User: The target is a glycosyltransferase family A protein from Microcystis aeruginosa: MLASFNQPILSIVSPTIGNFSGYWLQQLLSVQGNVEFILVYPPGTTAAFIADPRVKILYSLYKGETPQRAFGLMNATGQYILALDDDDFVHPDVVSHIPHPQLSHKLSPSRDLSKNT

The starting antibody Fv, numbered sequentially along each chain: VH: DVQLQESGPSLVKPSQTLSLTCSVTGDSRSSGYLSWIRKFPGNRLEYMGYVDYNGDTYYNPSLKSRISITRDTSKNQYYLDLNSVTTEDTATYYCANTLFRYWGQGTLVTVSA VL: DIVLTQSPATLSVTPGNSVSLSCRASQSISFFLHWYQQKSHESPRLLIKYADNLQSGIPSRFSGSGSGTDFTLSINSVETEDFGMYFCQQSRTLPLTFGGGTKLEIK

The predicted pose of the binder on its target:
Amino acid sequence: MLASFNQPILSIVSPTIGNFSGYWLQQLLSVQGNVEFILVYPPGTTAAFIADPRVKILYSLYKGETPQRAFGLMNATGQYILALDDDDFVHPDVVSHIPHPQLSHKLSPSRDLSKNT
Amino acid sequence: DVQLQESGPSLVKPSQTLSLTCSVTGDSRSSGYLSWIRKFPGNRLEYMGYVDYNGDTYYNPSLKSRISITRDTSKNQYYLDLNSVTTEDTATYYCANTLFRYWGQGTLVTVSA
Amino acid sequence: DIVLTQSPATLSVTPGNSVSLSCRASQSISFFLHWYQQKSHESPRLLIKYADNLQSGIPSRFSGSGSGTDFTLSINSVETEDFGMYFCQQSRTLPLTFGGGTKLEIK
Repeated sequence: MLASFNQPILSIVSPTIGNFSGYWLQQLLSVQGNVEFILVYPPGTTAAFIADPRVKILYSLYKGETPQRAFGLMNATGQYILALDDDDFVHPDVVSHIPHPQLSHKLSPSRDLSKNT
Repeated sequence: DVQLQESGPSLVKPSQTLSLTCSVTGDSRSSGYLSWIRKFPGNRLEYMGYVDYNGDTYYNPSLKSRISITRDTSKNQYYLDLNSVTTEDTATYYCANTLFRYWGQGTLVTVSA
Repeated sequence: DIVLTQSPATLSVTPGNSVSLSCRASQSISFFLHWYQQKSHESPRLLIKYADNLQSGIPSRFSGSGSGTDFTLSINSVETEDFGMYFCQQSRTLPLTFGGGTKLEIK
């Protein structure tokens, strides 16, 4: 397992209950480069099938945005981590601008980029 | 740009194994999903299954005892084997990638005694 | 398996008029509904992803709407190149399933 994994540059962690829009999902998947998308659902829900190999579906142990985000952050493997709510956006070229990503067209100031240590 | 092309026999006898190849060219991303879909006479489409970027597979339960989807990443080729075919397996077979944005041209396979 | 029921089975229209094609799911699929066009002797062509996301290179006269169980593909001012088969497909649940199709033909 360990030898076969190519480390992403960026992990985008999104807590969700699956009520995001199709527009949000399409914009998320438009992000270019070596990225993993970690969607974290609460227990007792069923995530939709998303046919993009960069997407990882996780189920947190406890319901709630905070435990869902924490679970995603603990399981992120990227060199950098971005927490992104399921109604926020990031520019498709974000990876090319790390560590100083250019925030474009974003609608929320709550996005947080951090180095994964 | 990704291009997909199916190849294989156009005629298969009942009880034999139908074997098809999907050749992928263009953007050489071997890490995506590759699916097989078939279209029966009368325009009914059936999703058969996929192989993903890790080599893991999903098969439609309606086919799971008969179907195998494999790949050769060095050749960028994907293979469909359908065992024990009957005339009801006569269809046009397509390979398609990630949420079916790119499709092969399709190949008609007739199962006839 | 999720059943997608398309109606009508055949829709005859004079070019220049507008049409709506229906797709109904046997249970909620949220927005995980996609639309394809297939002309004779061609492979399916993706028109709309996720209920309403028009794909690059598809004319703006095509649009999609709906969520849950009821979905609509609309073609404003049908052109002669639009005639052919239209299929809906859901990706909410495996196995992926397709509707039975609507044939759009010249009146």

The structures are predictions, and every binding outcome is computed from them rather than measured.

What does light-chain N53E, in CDR-L2, do?

Model: The modelled interaction gets much weaker. Asn53 rests against the target's Gln26, whereas the mutant has no reliable pose. A negative charge may be unwelcome beside this helix. The starting design remains the baseline.

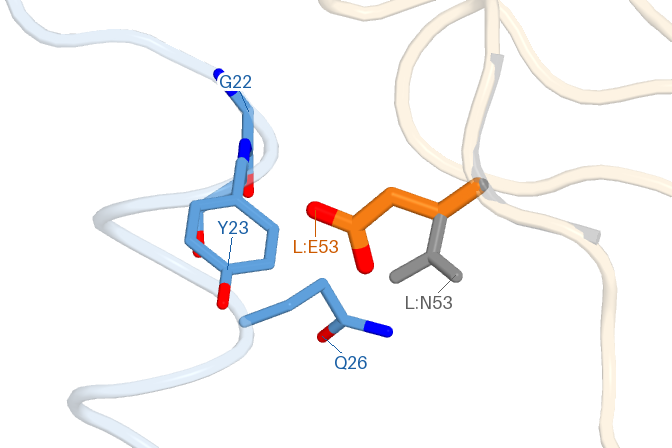
Light-chain N53E overlaid on the earlier pose, with the old side chain gray, the new one orange and target Gly22, Tyr23 and Gln26 blue. Throughout, dashed lines are the polar contacts of just the one model drawn; the discussion ignores those that don't recur across predictions.

User: What about light-chain R92F, in CDR-L3?

Model: The modelled interface improves, making this the baseline. Phe92 gives up arginine's hydrogen bonds to the backbone of target Thr46 and Ala47, but keeps the packing on Ala48 and the backbone-to-backbone bond with Phe49. Light-chain Gln55 also gains a hydrogen bond to target Gln26. A nonpolar ring may suit the alanine better than a flexible, charged side chain.

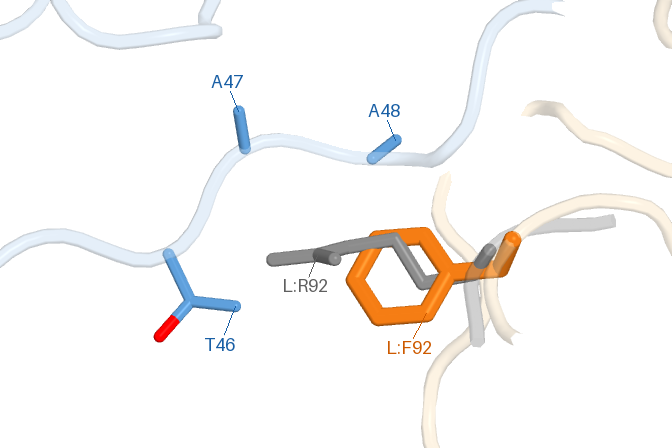
Light-chain R92F beside target Thr46, Ala47 and Ala48.

User: Next is heavy-chain T98S, in CDR-H3.

Model: That is a predicted loss, so Thr98 stays. Both residues only graze target Ala51, leaving the result unexplained by contacts. Threonine's extra methyl group might help shape the loop.

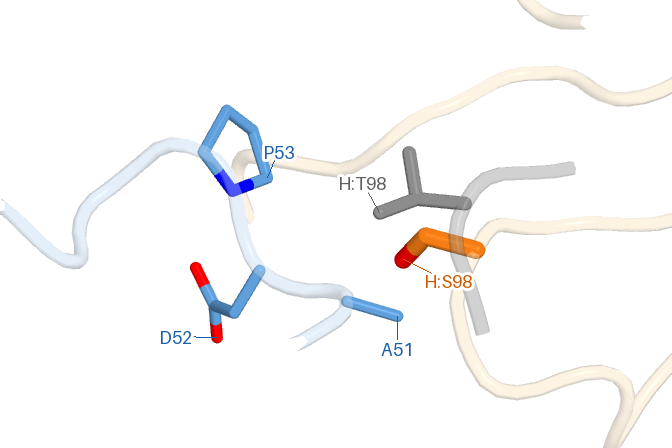
Heavy-chain T98S near target Ala51, Asp52 and Pro53.

User: How does light-chain L94Y, in CDR-L3, fare?

Model: It is strongly disfavored by the calculation. Leu94 lies against target Phe49, and tyrosine reaches Ala51 as well. New contacts appear elsewhere, but heavy-chain Tyr33 loses target Phe49, heavy-chain Tyr53 loses Pro53, and light-chain Phe31 loses Leu25. The larger ring seems to shift the whole fit. Leu94 is kept.

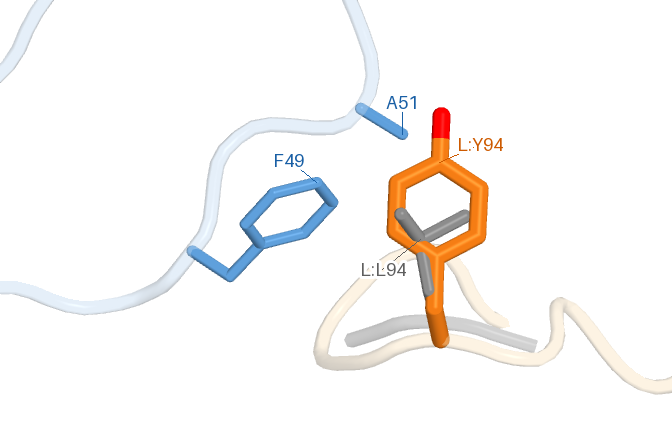
Light-chain L94Y by target Phe49 and Ala51, with the old binder overlaid on the new pose.

User: And heavy-chain G32V, in CDR-H1?

Model: The modelled interaction weakens, and the baseline holds. Glycine only brushes target Pro53, while valine presses on both Asp52 and Pro53. However, light-chain Phe31 loses target Leu25, suggesting that a closer fit here costs packing elsewhere.

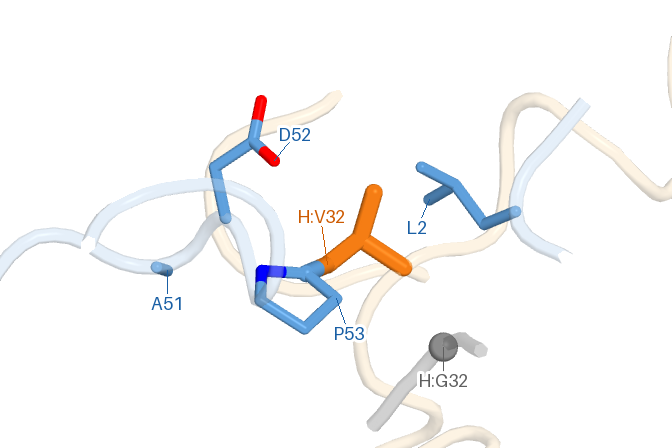
Heavy-chain G32V near target Ala51, Asp52 and Pro53.

User: What if heavy-chain Y53S, in CDR-H2, joins light-chain F32S and Y50F, in CDR-L1 and CDR-L2?

Model: The modelled interface deteriorates sharply, so none is adopted. In the baseline, heavy-chain Tyr53 covers target Pro53, light-chain Phe32 meets Leu25 and Ala48, and light-chain Tyr50 lies on Gly22, Leu25 and Gln26. The variant cannot be placed with confidence. Removing two rings and a hydroxyl probably strips away useful surface, though the individual effects are inseparable.

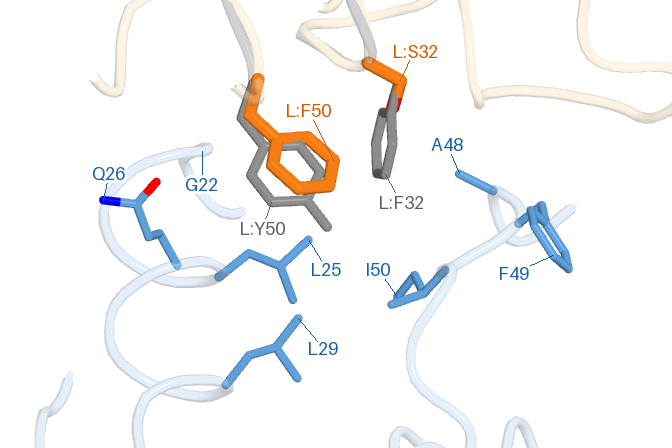
Light-chain Y50F and F32S overlaid on the earlier pose, near target Gly22, Leu25, Gln26 and Ala48.

User: What does light-chain Y50K do alone?

Model: It brings a large predicted loss, with no dependable pose. Tyrosine offers a broad face to the target helix at Gly22, Leu25 and Gln26, which a slender, charged lysine probably cannot replace. Tyr50 stays.

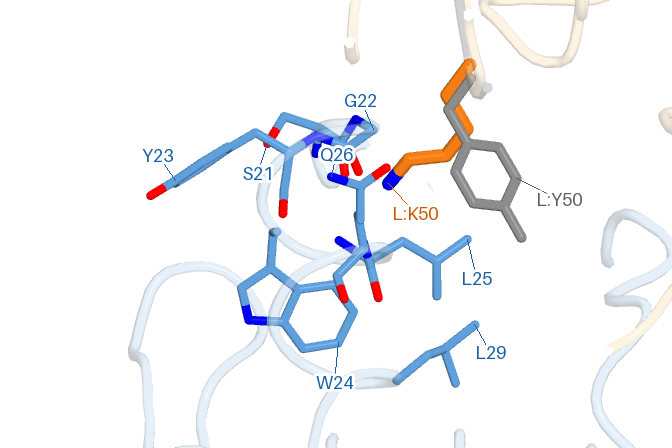
Light-chain Y50K overlaid on the earlier pose, beside target Gly22, Leu25 and Gln26.

User: The next step combines light-chain F31I, in CDR-L1, with F92R and L96V, in CDR-L3.

Model: The modelled interaction becomes far weaker, and the baseline is unchanged. Phe31 normally spans target Phe20, Ser21, Gly22 and Leu25, Phe92 sits on Ala48, and Leu96 touches Phe49. The variant's placement is uncertain. It undoes the earlier gain at 92 and shrinks two hydrophobic side chains, any of which could contribute.

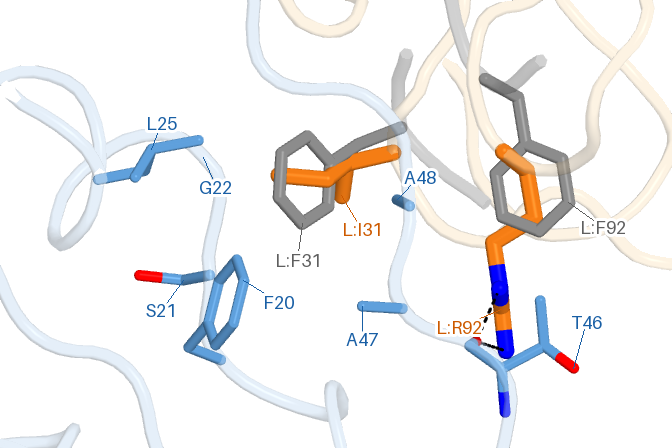
Light-chain F31I and F92R near target Phe20, Gly22, Leu25 and Ala48.

User: What happens with heavy-chain T98H?

Model: It is disfavored by the calculation. Histidine packs against target Pro53, where threonine only skims Ala51, so the added contact does not account for the outcome. With serine also losing, threonine's size and branching may suit this loop, and it is retained.

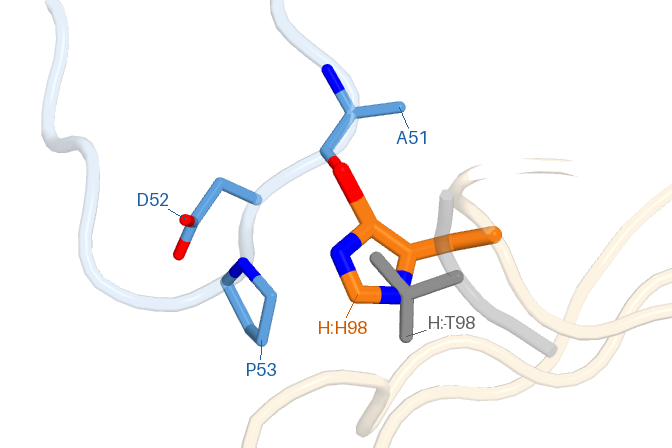
Heavy-chain T98H near target Ala51, Asp52 and Pro53.

User: And light-chain F32L?

Model: The modelled interface deteriorates badly, so Phe32 remains. Its ring bridges target Leu25 in the helix and Ala48 in the loop, while the leucine variant finds no convincing pose. Hydrophobicity alone appears insufficient, and the ring's reach or flatness probably matters.

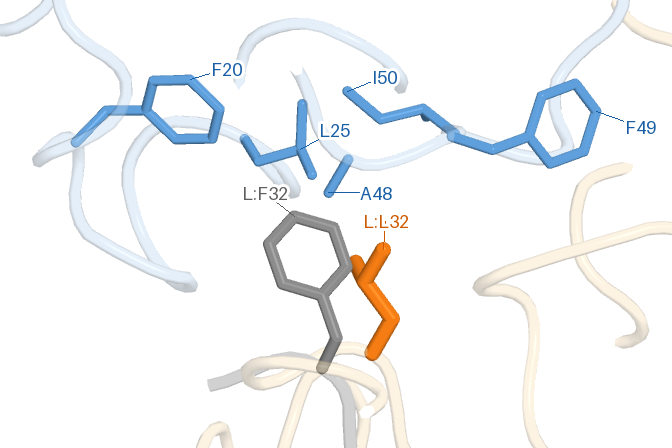
Light-chain F32L near target Phe20, Leu25 and Ala48.

User: How about heavy-chain L99D, in CDR-H3, with light-chain N53F and L94T?

Model: Together they give a large predicted loss and are dropped. Beforehand, Leu99 lightly touches target Ala51, Asn53 meets Gln26, and Leu94 meets Phe49. Afterwards, no pose is trustworthy. Putting charged or polar groups beside nonpolar target residues is a plausible cause, but this step isolates none of the mutations.

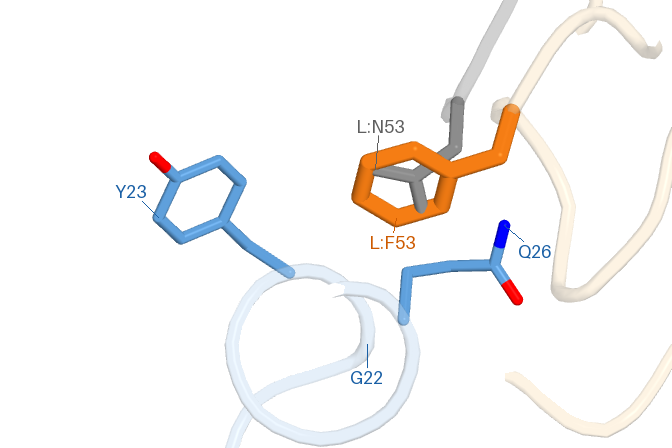
Light-chain N53F beside target Gly22, Tyr23 and Gln26.

User: What about heavy-chain D52E, in CDR-H2?

Model: The modelled interaction gets stronger, and Glu52 enters the baseline. Aspartate has no lasting target contact, whereas glutamate reaches target Pro53, which heavy-chain Tyr53 stops touching. Since the charge is unchanged, the extra methylene probably helps by extending the side chain to the proline ring.

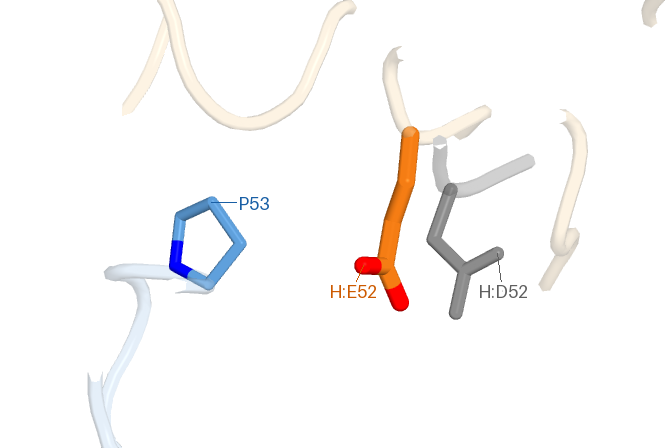
Heavy-chain D52E beside target Pro53.

User: Next come heavy-chain G32D and Y33K, in CDR-H1, with light-chain S91V, in CDR-L3.

Model: The set is heavily disfavored by the calculation and is not kept. Gly32 and Ser91 only graze target Pro53 and Phe49, respectively, but Tyr33 lies across Phe49, Ala51, Asp52 and Pro53. The variant has no reliable pose. Losing that tyrosine is the likeliest cause, although it is not tested alone.

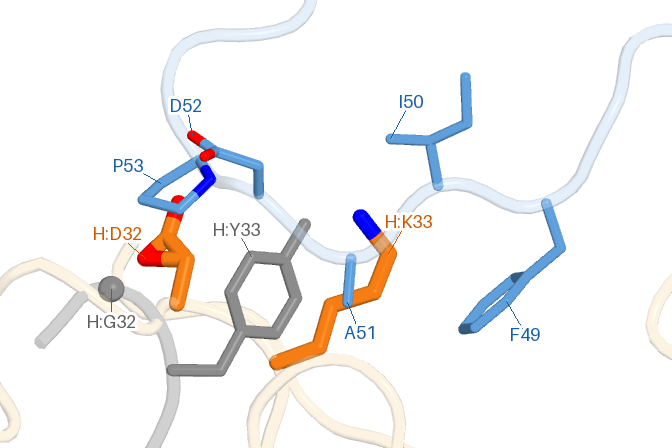
Heavy-chain Y33K and G32D near target Phe49, Ala51, Asp52 and Pro53.

User: What about heavy-chain G32E and L34W, in CDR-H1, with light-chain S30D, in CDR-L1?

Model: This is a predicted gain, and all three join the baseline. Like glycine, Glu32 just brushes target Pro53, and the other two positions make no consistent target contact before or after. Heavy-chain Arg29 also comes near target Arg54, a normally repulsive pairing. The contacts therefore do not explain the gain. Loop shape or added negative charge might, but no single mutation can be credited.

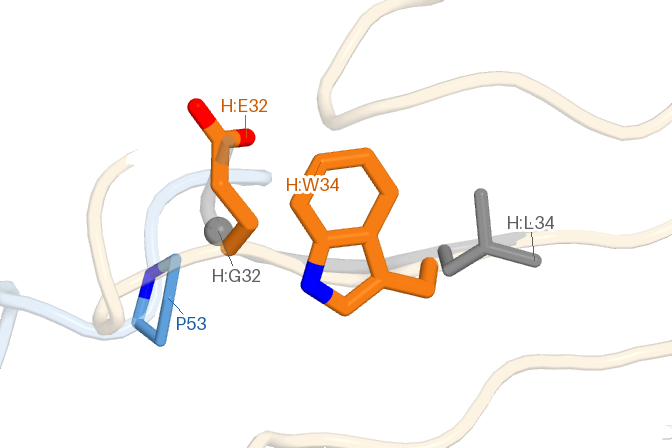
Heavy-chain G32E and L34W near target Pro53.

User: And light-chain F31D?

Model: The modelled interaction gets much weaker, so Phe31 stays. Aspartate trades the ring's packing on target Phe20, Ser21, Gly22 and Leu25 for a hydrogen bond to the Gly22 backbone. Light-chain Asn53 picks up target Tyr23, but light-chain Tyr50 loses Gln26. The polar bond apparently cannot repay the lost hydrophobic cover.

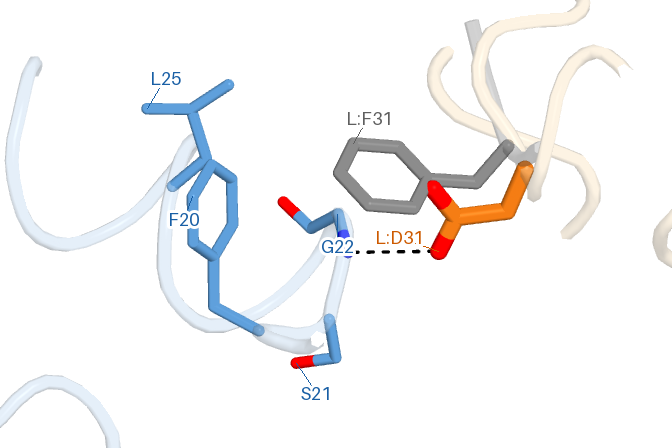
Light-chain F31D beside target Phe20, Ser21, Gly22 and Leu25.

User: What does heavy-chain E32G do with light-chain N53F and F92R?

Model: The modelled interface deteriorates, and the baseline stands. Gly32 still grazes target Pro53, Phe53 adds Gly22 and Tyr23 to the Gln26 contact, and Arg92 regains a hydrogen bond to the Thr46 backbone. Meanwhile, heavy-chain Arg29 and Ser31 leave target Arg54, and light-chain Tyr50 loses Gly22. Reverting position 92 may contribute, given its earlier result, but the effects are entangled.

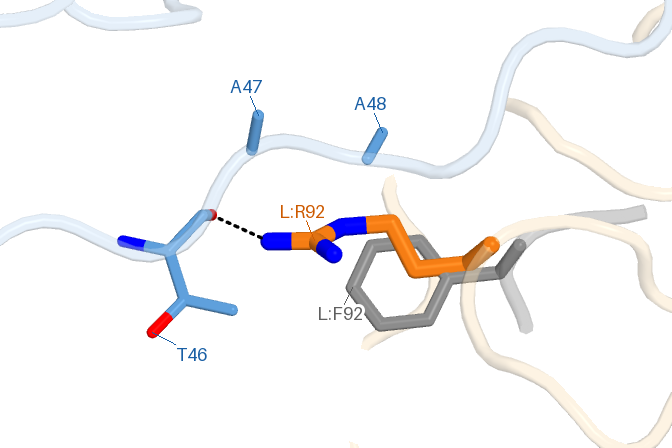
Light-chain F92R beside target Thr46, Ala47 and Ala48.

User: Which design is best overall, and what does this target want?

Model: The best carries heavy-chain G32E, L34W and D52E with light-chain S30D and R92F, a large predicted gain over the start with a confidently modelled interface: VH: DVQLQESGPSLVKPSQTLSLTCSVTGDSRSSEYWSWIRKFPGNRLEYMGYVEYNGDTYYNPSLKSRISITRDTSKNQYYLDLNSVTTEDTATYYCANTLFRYWGQGTLVTVSA VL: DIVLTQSPATLSVTPGNSVSLSCRASQSIDFFLHWYQQKSHESPRLLIKYADNLQSGIPSRFSGSGSGTDFTLSINSVETEDFGMYFCQQSFTLPLTFGGGTKLEIK

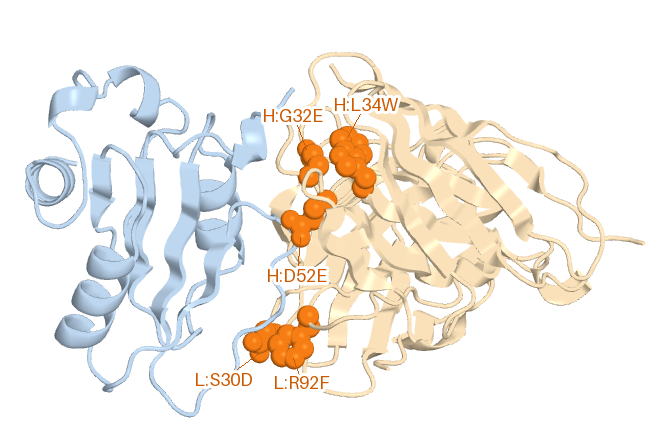
The whole final complex, with the target pale blue, the binder pale orange and the side chains that differ from the start as orange spheres.

The predictions favor aromatic cover over the target's Phe20 to Gln26 stretch and neighboring Ala48, supplied by light-chain Phe31, Phe32, Tyr50 and Phe92. Target Gln26 also meets light-chain Asn53 and hydrogen bonds with Gln55.

Along the target's Phe49 to Pro53 loop, the modelled interface rests on heavy-chain Tyr33 and light-chain Leu94 and Leu96, though only Leu94 is tested alone. The calculation prefers threonine at heavy-chain 98 and the longer glutamate at heavy-chain 52.

It disfavors aspartate at light-chain 31, lysine at 50 and glutamate at 53, as well as shrinking Phe32 to leucine or enlarging Leu94 to tyrosine. Extra local contacts bring no predicted benefit in the steps where the light-chain rings also lose part of their hold on the target helix.